# Shaping a Minibinder for Thioredoxin

The target is a thioredoxin from Actinomycetes, one of a family of small proteins known for thiol-disulfide exchange.

Target sequence: MAGTVIDVTDADFEARVVKGTGPVPAVFRAEWSDVCRALDPVLVDVAKEYSGRLTVARLDIDESPTTTQKYGINQIPTLHVFKGGRIAGTWIGPANKARVVALVTPHL

Starting minibinder, 69 residues: SVKEANKKADEEDFAMRKRLIKILGKAVDRFIEKNPELKQYRDQVKLAIVLSLMPYFLGRKAAREAAAQ

In silico complex, binder last:
Amino acid sequence: MAGTVIDVTDADFEARVVKGTGPVPAVFRAEWSDVCRALDPVLVDVAKEYSGRLTVARLDIDESPTTTQKYGINQIPTLHVFKGGRIAGTWIGPANKARVVALVTPHL
Amino acid sequence: SVKEANKKADEEDFAMRKRLIKILGKAVDRFIEKNPELKQYRDQVKLAIVLSLMPYFLGRKAAREAAAQ
Repeated sequence: MAGTVIDVTDADFEARVVKGTGPVPAVFRAEWSDVCRALDPVLVDVAKEYSGRLTVARLDIDESPTTTQKYGINQIPTLHVFKGGRIAGTWIGPANKARVVALVTPHL
Repeated sequence: SVKEANKKADEEDFAMRKRLIKILGKAVDRFIEKNPELKQYRDQVKLAIVLSLMPYFLGRKAAREAAAQ
């Protein structure tokens, strides 16, 4: 069973992330950021490793200004783990796989 | 209709915002190329550009929506 990273926008963030079933680590990022791009393969690995127990969501701040403003994003990458309609965990700044795993596993 | 005009304006603003971010981002890259000691600030400056443009475009969208009511 292959896990996937879903790409969300202002149009579907509420439905797929805030109201999603199970924990959703949501990653606020941009294509022009080397640090964010380095995180992309990590997100794929995590989604695959934890398939069925979490959904990894990615939001491009250039594409989705409303959600970006709503959550006060002022540094990228920013990772918020949404569970039960609330932010259950947060990491701001560069992240490797160990950091992402440490962020998401308490909420599985 | 007003809803169709607003949808077109939203699409045009979105395209303009993306183009502006791209143009300004390239300008930042060119400046960093000539001043490589500032390379570590590239993402921070680009982020500031993106965040500074949000109120303008979000305000325009909100104004169109308010006028349509």

The site on the target includes W32, S33 and D34, together with much of the stretch from I61 to I76, where a helix carrying P65, T66, T68 and Q69 lies between two loops. The binder faces it with helices 1 and 2.

Every structure and binding outcome here is a computer prediction, not a measurement. Each step makes one or two replacements in the incumbent, the best design so far.

## 1. L47M and L58Q

Q: On binder helix 2, L47 touches target W32, Q75 and I76, while L58 touches P65, T66 and Q69. Is L47M with L58Q harmful or helpful?

A: Neither, apparently: predicted binding is about the same, and the starting design stays. M47 trades target Q75 for I61, I73 and N74, while Q58 hydrogen-bonds to T66 and keeps Q69. Binder K18 and V50 lose packing, so gains and losses may cancel.

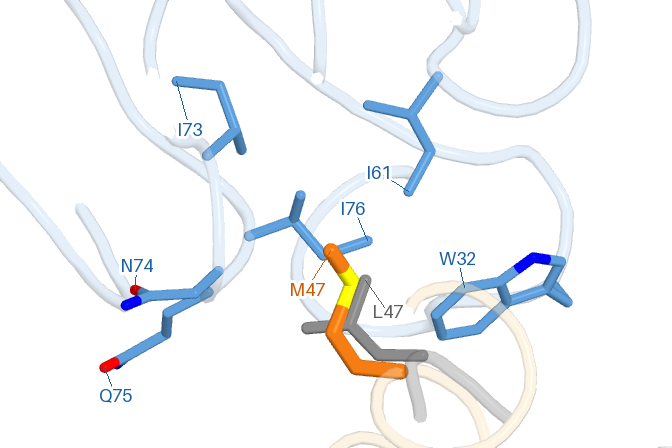
L47M is shown near target W32, I61 and I73 to I76, with the old side chain gray, the new one orange and target residues blue. The close-ups each come from a single predicted structure, whose polar contacts are dashed; the discussion ignores those that don't recur across predictions.

## 2. R17Y

Q: On binder helix 1, R17 rests against target P65 and hydrogen-bonds to the D62 backbone. If R17Y is adopted, is it worth keeping?

A: Yes, predicted binding improves, and this becomes the incumbent. Y17 keeps the P65 contact without the hydrogen bond, and binder V50 leaves target I61. Aromatic rings often stack well against proline, which may outweigh those losses.

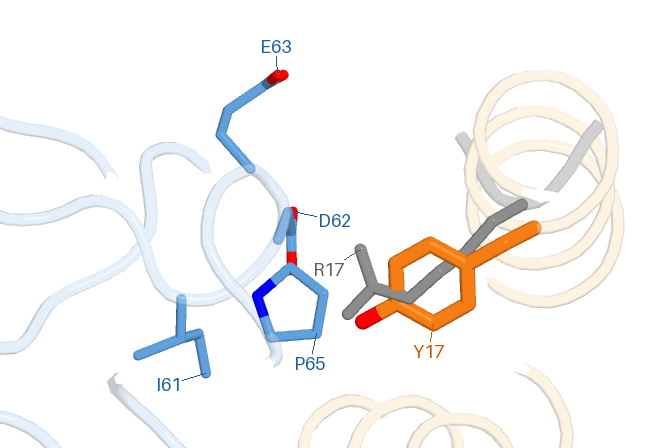
R17Y is shown with target I61, D62, E63 and P65.

## 3. Y17K

Q: Binder Y17 now lies against target P65. Does the Y17K variant hold onto the target as well as before?

A: No, it is predicted to hold less well, so Y17 stays. K17 bonds to the target D62 backbone, and binder L47 gains target N74 and I76, but both K17 and binder F14 are off P65. Covering that proline seems to matter more than the bond.

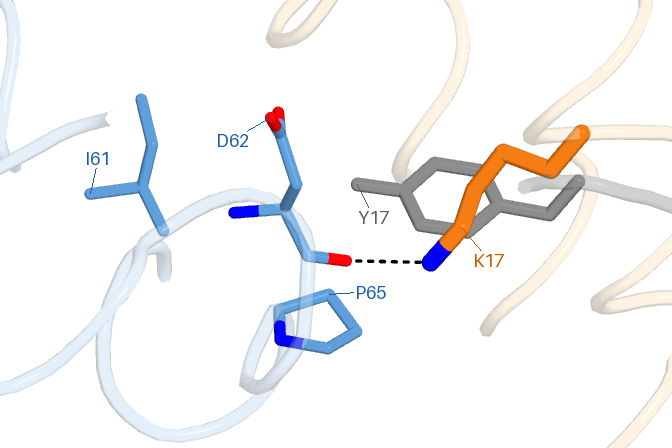
Y17K is shown with target I61, D62 and P65.

## 4. F14R

Q: F14, on binder helix 1, touches target E63 and P65. So, F14R: good idea or bad idea for binding?

A: Bad idea; predicted binding drops sharply, and F14 stays. R14 makes a hydrogen bond to the E63 backbone but loses both packing contacts. Even beside an acidic residue, a flat nonpolar ring appears more useful than a positive charge.

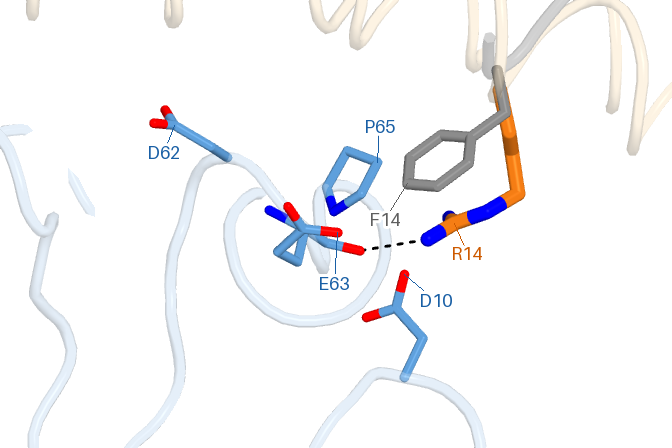
F14R is shown with target D10, D62, E63 and P65.

## 5. L47Y

Q: In the incumbent, L47 on helix 2 contacts target W32 and Q75. Is the L47Y version a better binder?

A: No, it is predicted to be far poorer, and is set aside. Y47 adds target I61, I73, N74 and I76 and bonds to the I73 backbone. Binder V50 regains I61, while binder L51 loses N74. These richer contacts do not explain the decline; perhaps the ring is too bulky.

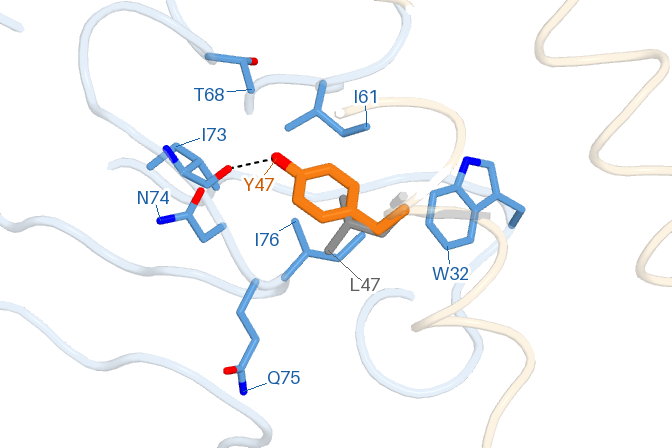
L47Y is shown with target W32, I61, T68 and I73 to I76.

## 6. M54R

Q: M54, on binder helix 2, sits against target P65 and T68. Is M54R harmful or helpful?

A: Helpful, by the prediction, and R54 joins Y17 in the incumbent. It keeps both contacts, adds target Q69, and hydrogen-bonds to T68, N74 and the I73 backbone. Arginine's long stem probably stands in for methionine while its tip supplies several donors. Elsewhere, binder Y17 bonds to the target I61 backbone, binder Y17 and I21 meet target D62, and binder L47 leaves Q75.

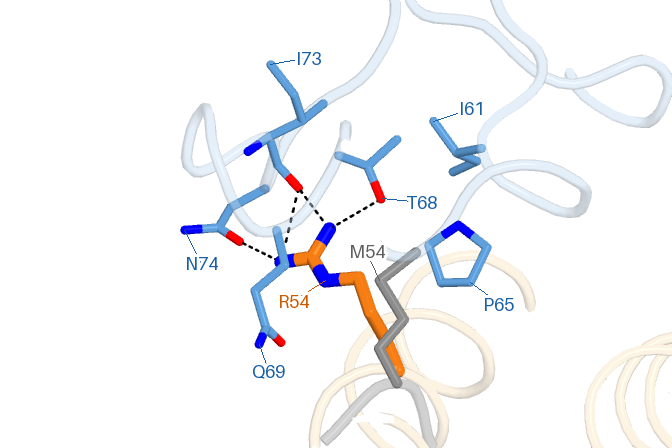
M54R is shown with target P65, T68, Q69, I73 and N74.

## 7. Q44N and P55I

Q: On binder helix 2, Q44 has no lasting target contact, and P55 only grazes target Q69. Would Q44N with P55I be worth keeping?

A: Yes, computed binding improves, and both enter the incumbent. Neither new residue steadily touches the target, and binder L58 loses target T66, so contacts do not explain the gain. Removing a proline may steady the helix, but neither replacement is tested alone.

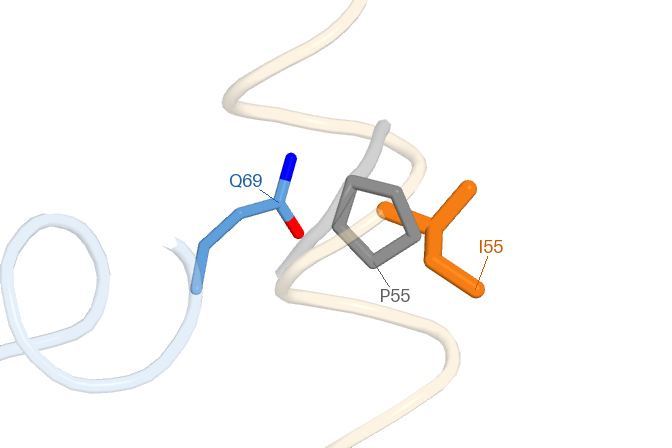
P55I is shown with target Q69.

## 8. L51V

Q: L51, on binder helix 2, leans on target N74. Does the L51V variant hold on as well as the incumbent?

A: Yes, about as well in the prediction, and the incumbent keeps L51. The shorter valine only brushes target I73 and N74, while binder L47 regains target Q75. Close packing at position 51 seems to contribute little.

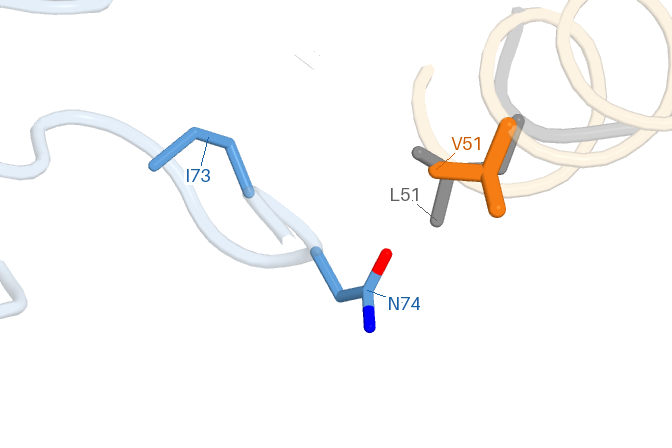
L51V is shown with target I73 and N74.

## 9. L58A

Q: Further along binder helix 2, L58 covers target P65 and Q69. L58A: good idea or bad idea?

A: Bad idea; expected binding falls steeply, and L58 stays. The variant cannot be placed reliably on the target, so its contacts are unknown. Alanine may simply be too short, since the longer glutamine is tolerated alongside L47M in step 1.

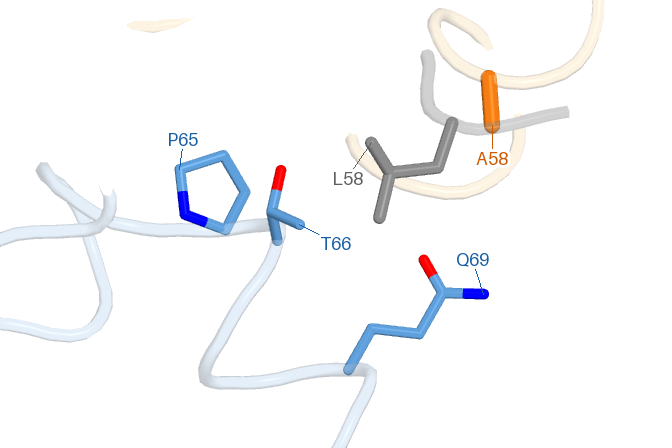
L58A is shown with target P65, T66 and Q69.

## 10. L47Q and R54D

Q: Binder L47 touches target W32, while binder R54 lies along P65, T68 and Q69 and bonds to N74 and the T68 and I73 backbones. Does L47Q with R54D make a better binder?

A: No, a far poorer one by prediction, and neither is kept. The binder shifts, putting Q47 on target P94 and D54 on target Q75. Binder F14 loses P65, binder D43 loses W32, and binder R42 loses a salt bridge to target D34. Aspartate cannot replace arginine's donors, and glutamine is more polar than leucine; either or both could be responsible.

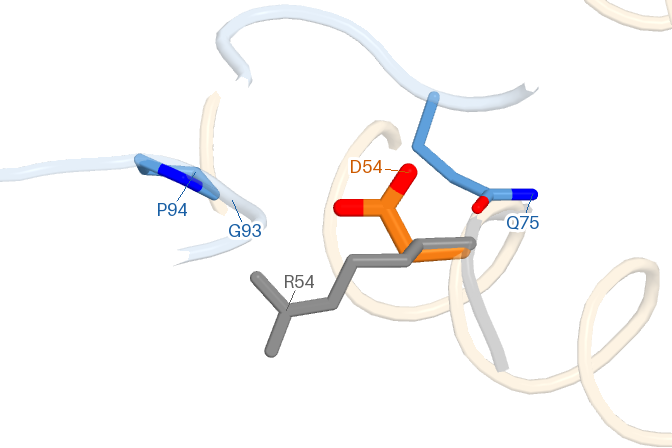
R54D is shown with target Q75, G93 and P94, with the old binder laid onto the new pose.

## 11. K46I and V50Y

Q: On binder helix 2, K46 touches target W32, and V50 is again against target I61. Is K46I with V50Y harmful or helpful?

A: Very harmful to predicted binding, so the incumbent stands. I46 still touches W32, and Y50 contacts I61 and T68 and bonds to the I61 backbone. Binder Y17 loses its own bond to that backbone, binder I21 leaves target D62, and the R42 salt bridge breaks. The large tyrosine may displace its neighbours, though the two replacements cannot be separated.

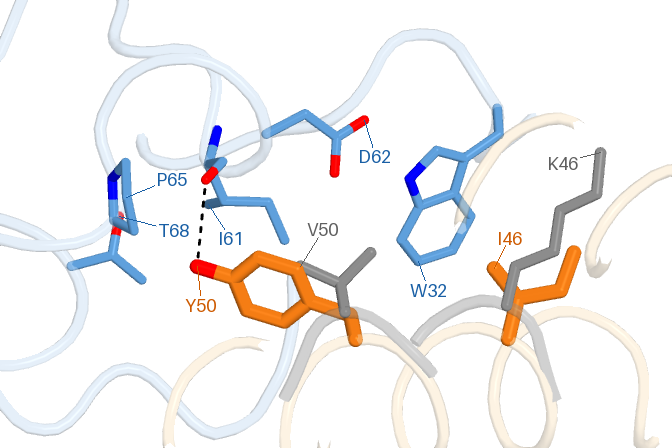
V50Y and K46I are shown with target W32, I61, D62, P65 and T68.

## 12. K18R

Q: K18, on binder helix 1, lies against target E63 and forms a salt bridge with it. If K18R is adopted, is it worth keeping?

A: Not especially; modelled binding hardly changes, and K18 stays. R18 only skims target D62 and E63, which suggests that this salt bridge adds little.

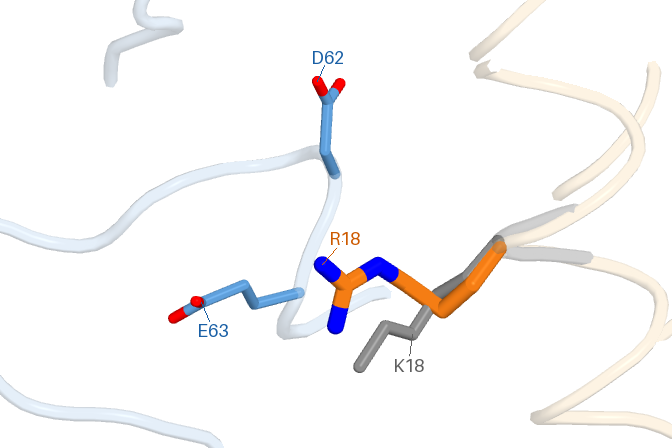
K18R is shown with target D62 and E63.

## 13. R54K

Q: Binder R54 spans target P65, T68 and Q69, bonding to N74 and the T68 and I73 backbones. Does the R54K variant hold on as well?

A: No, its predicted hold is much weaker, and R54 stays. K54 keeps the charge and packing but swaps those bonds for one to Q69. Binder Y17 gains a bond to the target D62 backbone, and binder L58 regains target T66. What probably matters is arginine's branched tip, which can bridge several acceptors.

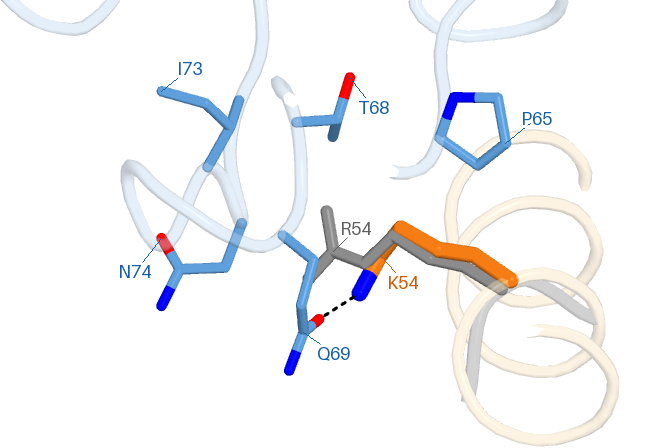
R54K is shown with target P65, T68, Q69, I73 and N74.

## 14. F14R

Q: Binder F14 still touches target E63 and P65, now in an incumbent carrying N44, R54 and I55. F14R in this setting: good idea or bad idea?

A: Bad idea; computed binding again drops sharply, and F14 stays. This time no trustworthy arrangement of the complex emerges. The result agrees with step 4 and supports a need for the ring's packing.

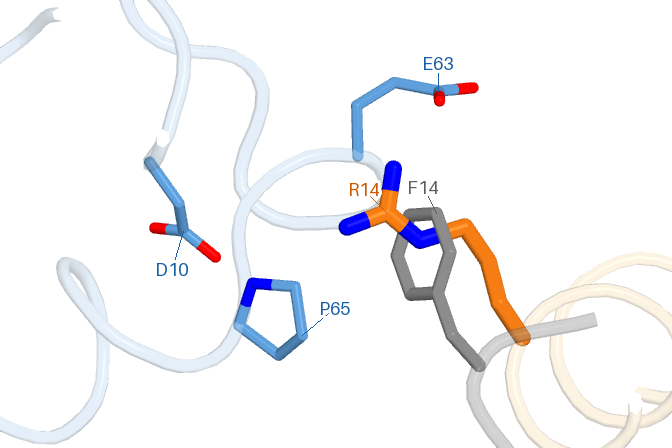
F14R is shown with target D10, E63 and P65.

## 15. R42M

Q: R42, on binder helix 2, bonds to the target W32 backbone and forms a salt bridge with D34. Is the R42M version a better binder than the incumbent?

A: No, it is predicted to be much poorer, so R42 stays. M42 makes no lasting target contact, and binder D43 loses its bond to the D34 backbone. Arginine likely anchors this end of the interface and may offset the neighbouring negative charges.

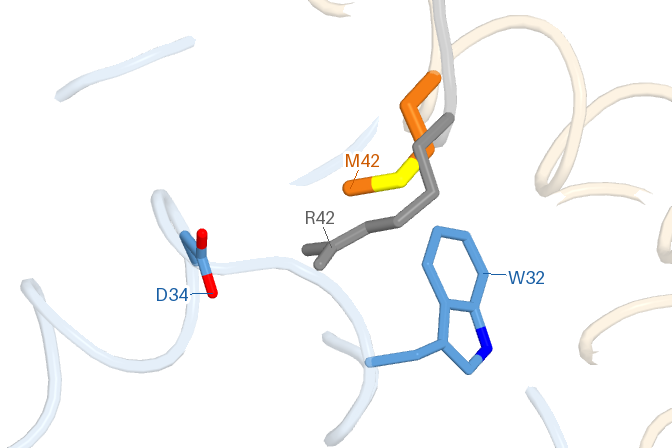
R42M is shown with target W32 and D34.

## 16. S52P and I55K

Q: Neither S52 nor I55 on binder helix 2 steadily contacts the target. Is S52P with I55K harmful or helpful?

A: Strongly harmful, the prediction says, and both are dropped. P52 stays clear of the target, and K55 just grazes Q69. Binder Y17 loses target I61 and D62, binder D43 moves from target D34 to S33, and binder L47 regains Q75. A proline may distort the helix, though the lysine could also contribute.

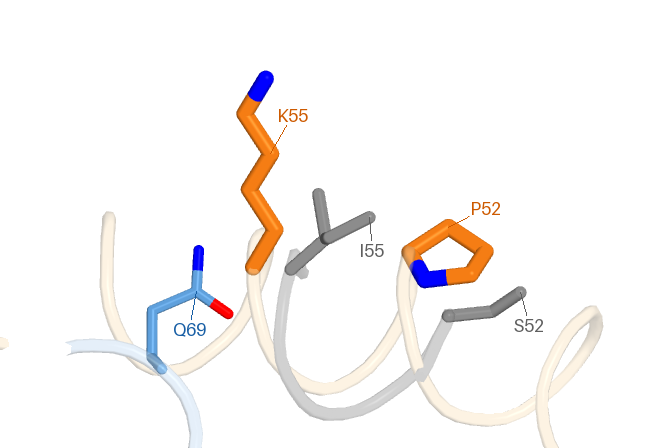
I55K and S52P are shown with target Q69.

## 17. L47E

Q: Binder L47 rests against target W32. Would L47E be worth keeping?

A: No, predicted binding declines greatly, and L47 stays. E47 keeps W32, touches target I76 and bonds to its backbone, but binder L51 and R54 both lose target N74. Burying a charge among largely nonpolar neighbours probably costs more than the new bond repays.

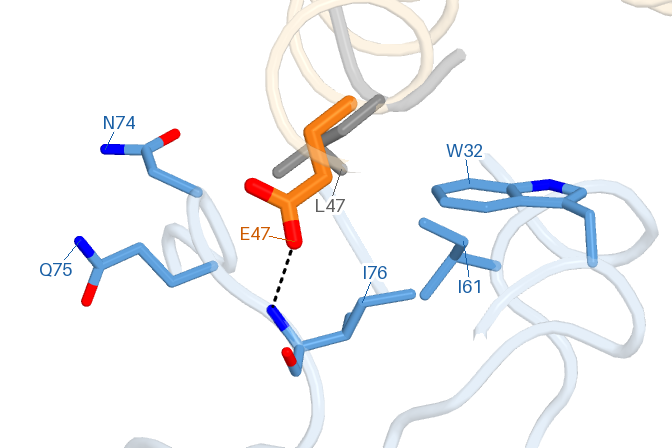
L47E is shown with target W32, I61, N74, Q75 and I76.

## 18. D43I

Q: D43, on binder helix 2, touches target W32 and bonds to the backbone of D34, close to that residue's like charge. Does the D43I variant hold on as well?

A: No, it is expected to hold far less well, and D43 stays. No dependable placement is found, so new contacts cannot be read. Isoleucine removes the like charge, but its side chain cannot hydrogen-bond, and that may be the greater loss.

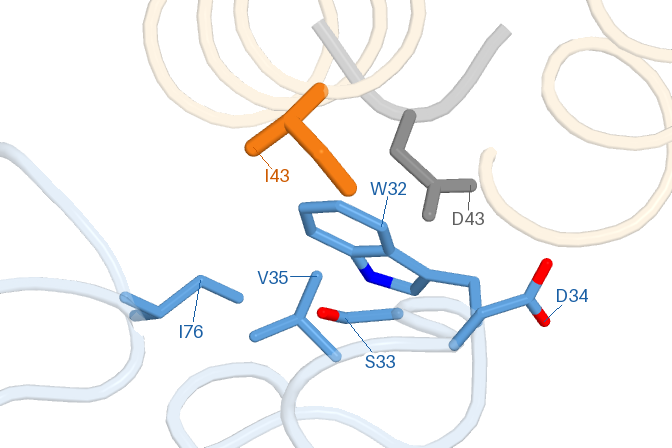
D43I is shown with target W32, S33, D34, V35 and I76.

## What this target wants

The best design is the incumbent from step 7, carrying R17Y, Q44N, M54R and P55I. It is predicted to bind far better than the start, and its interface is modelled with confidence.

Final sequence: SVKEANKKADEEDFAMYKRLIKILGKAVDRFIEKNPELKQYRDNVKLAIVLSLRIYFLGRKAAREAAAQ

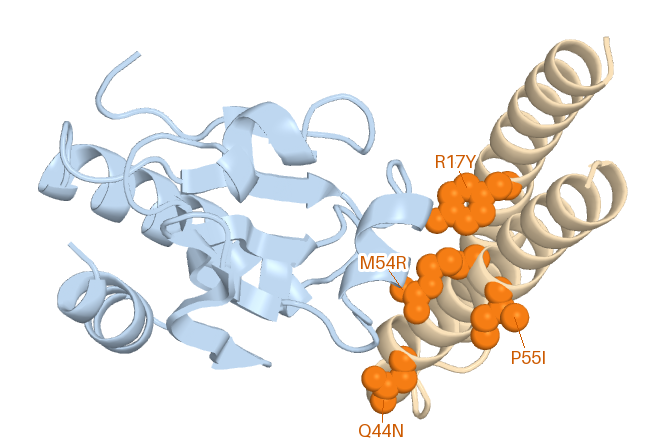
The final complex is shown with the target pale blue, the binder pale orange and side chains that differ from the start as orange spheres.

The predictions favor surrounding target P65 with aromatic rings at binder positions 14 and 17 and a side chain with leucine's reach at 58. At binder position 54 they favor arginine, which combines packing with hydrogen bonds to target T68, I73 and N74. Near target W32 and D34, they favor the binder's charged pair R42 and D43, plus a medium-sized nonpolar residue at 47. Binder positions 18 and 51 tolerate the conservative replacements tried.

The predictions argue against trading the rings for positive charges, putting tyrosine or glutamate at 47, shrinking 58 to alanine, making 42 or 43 nonpolar, or treating lysine as arginine's equal at 54. Less certainly, since the evidence comes from paired replacements, they favor keeping position 50 small and helix 2 free of proline around positions 52 to 55.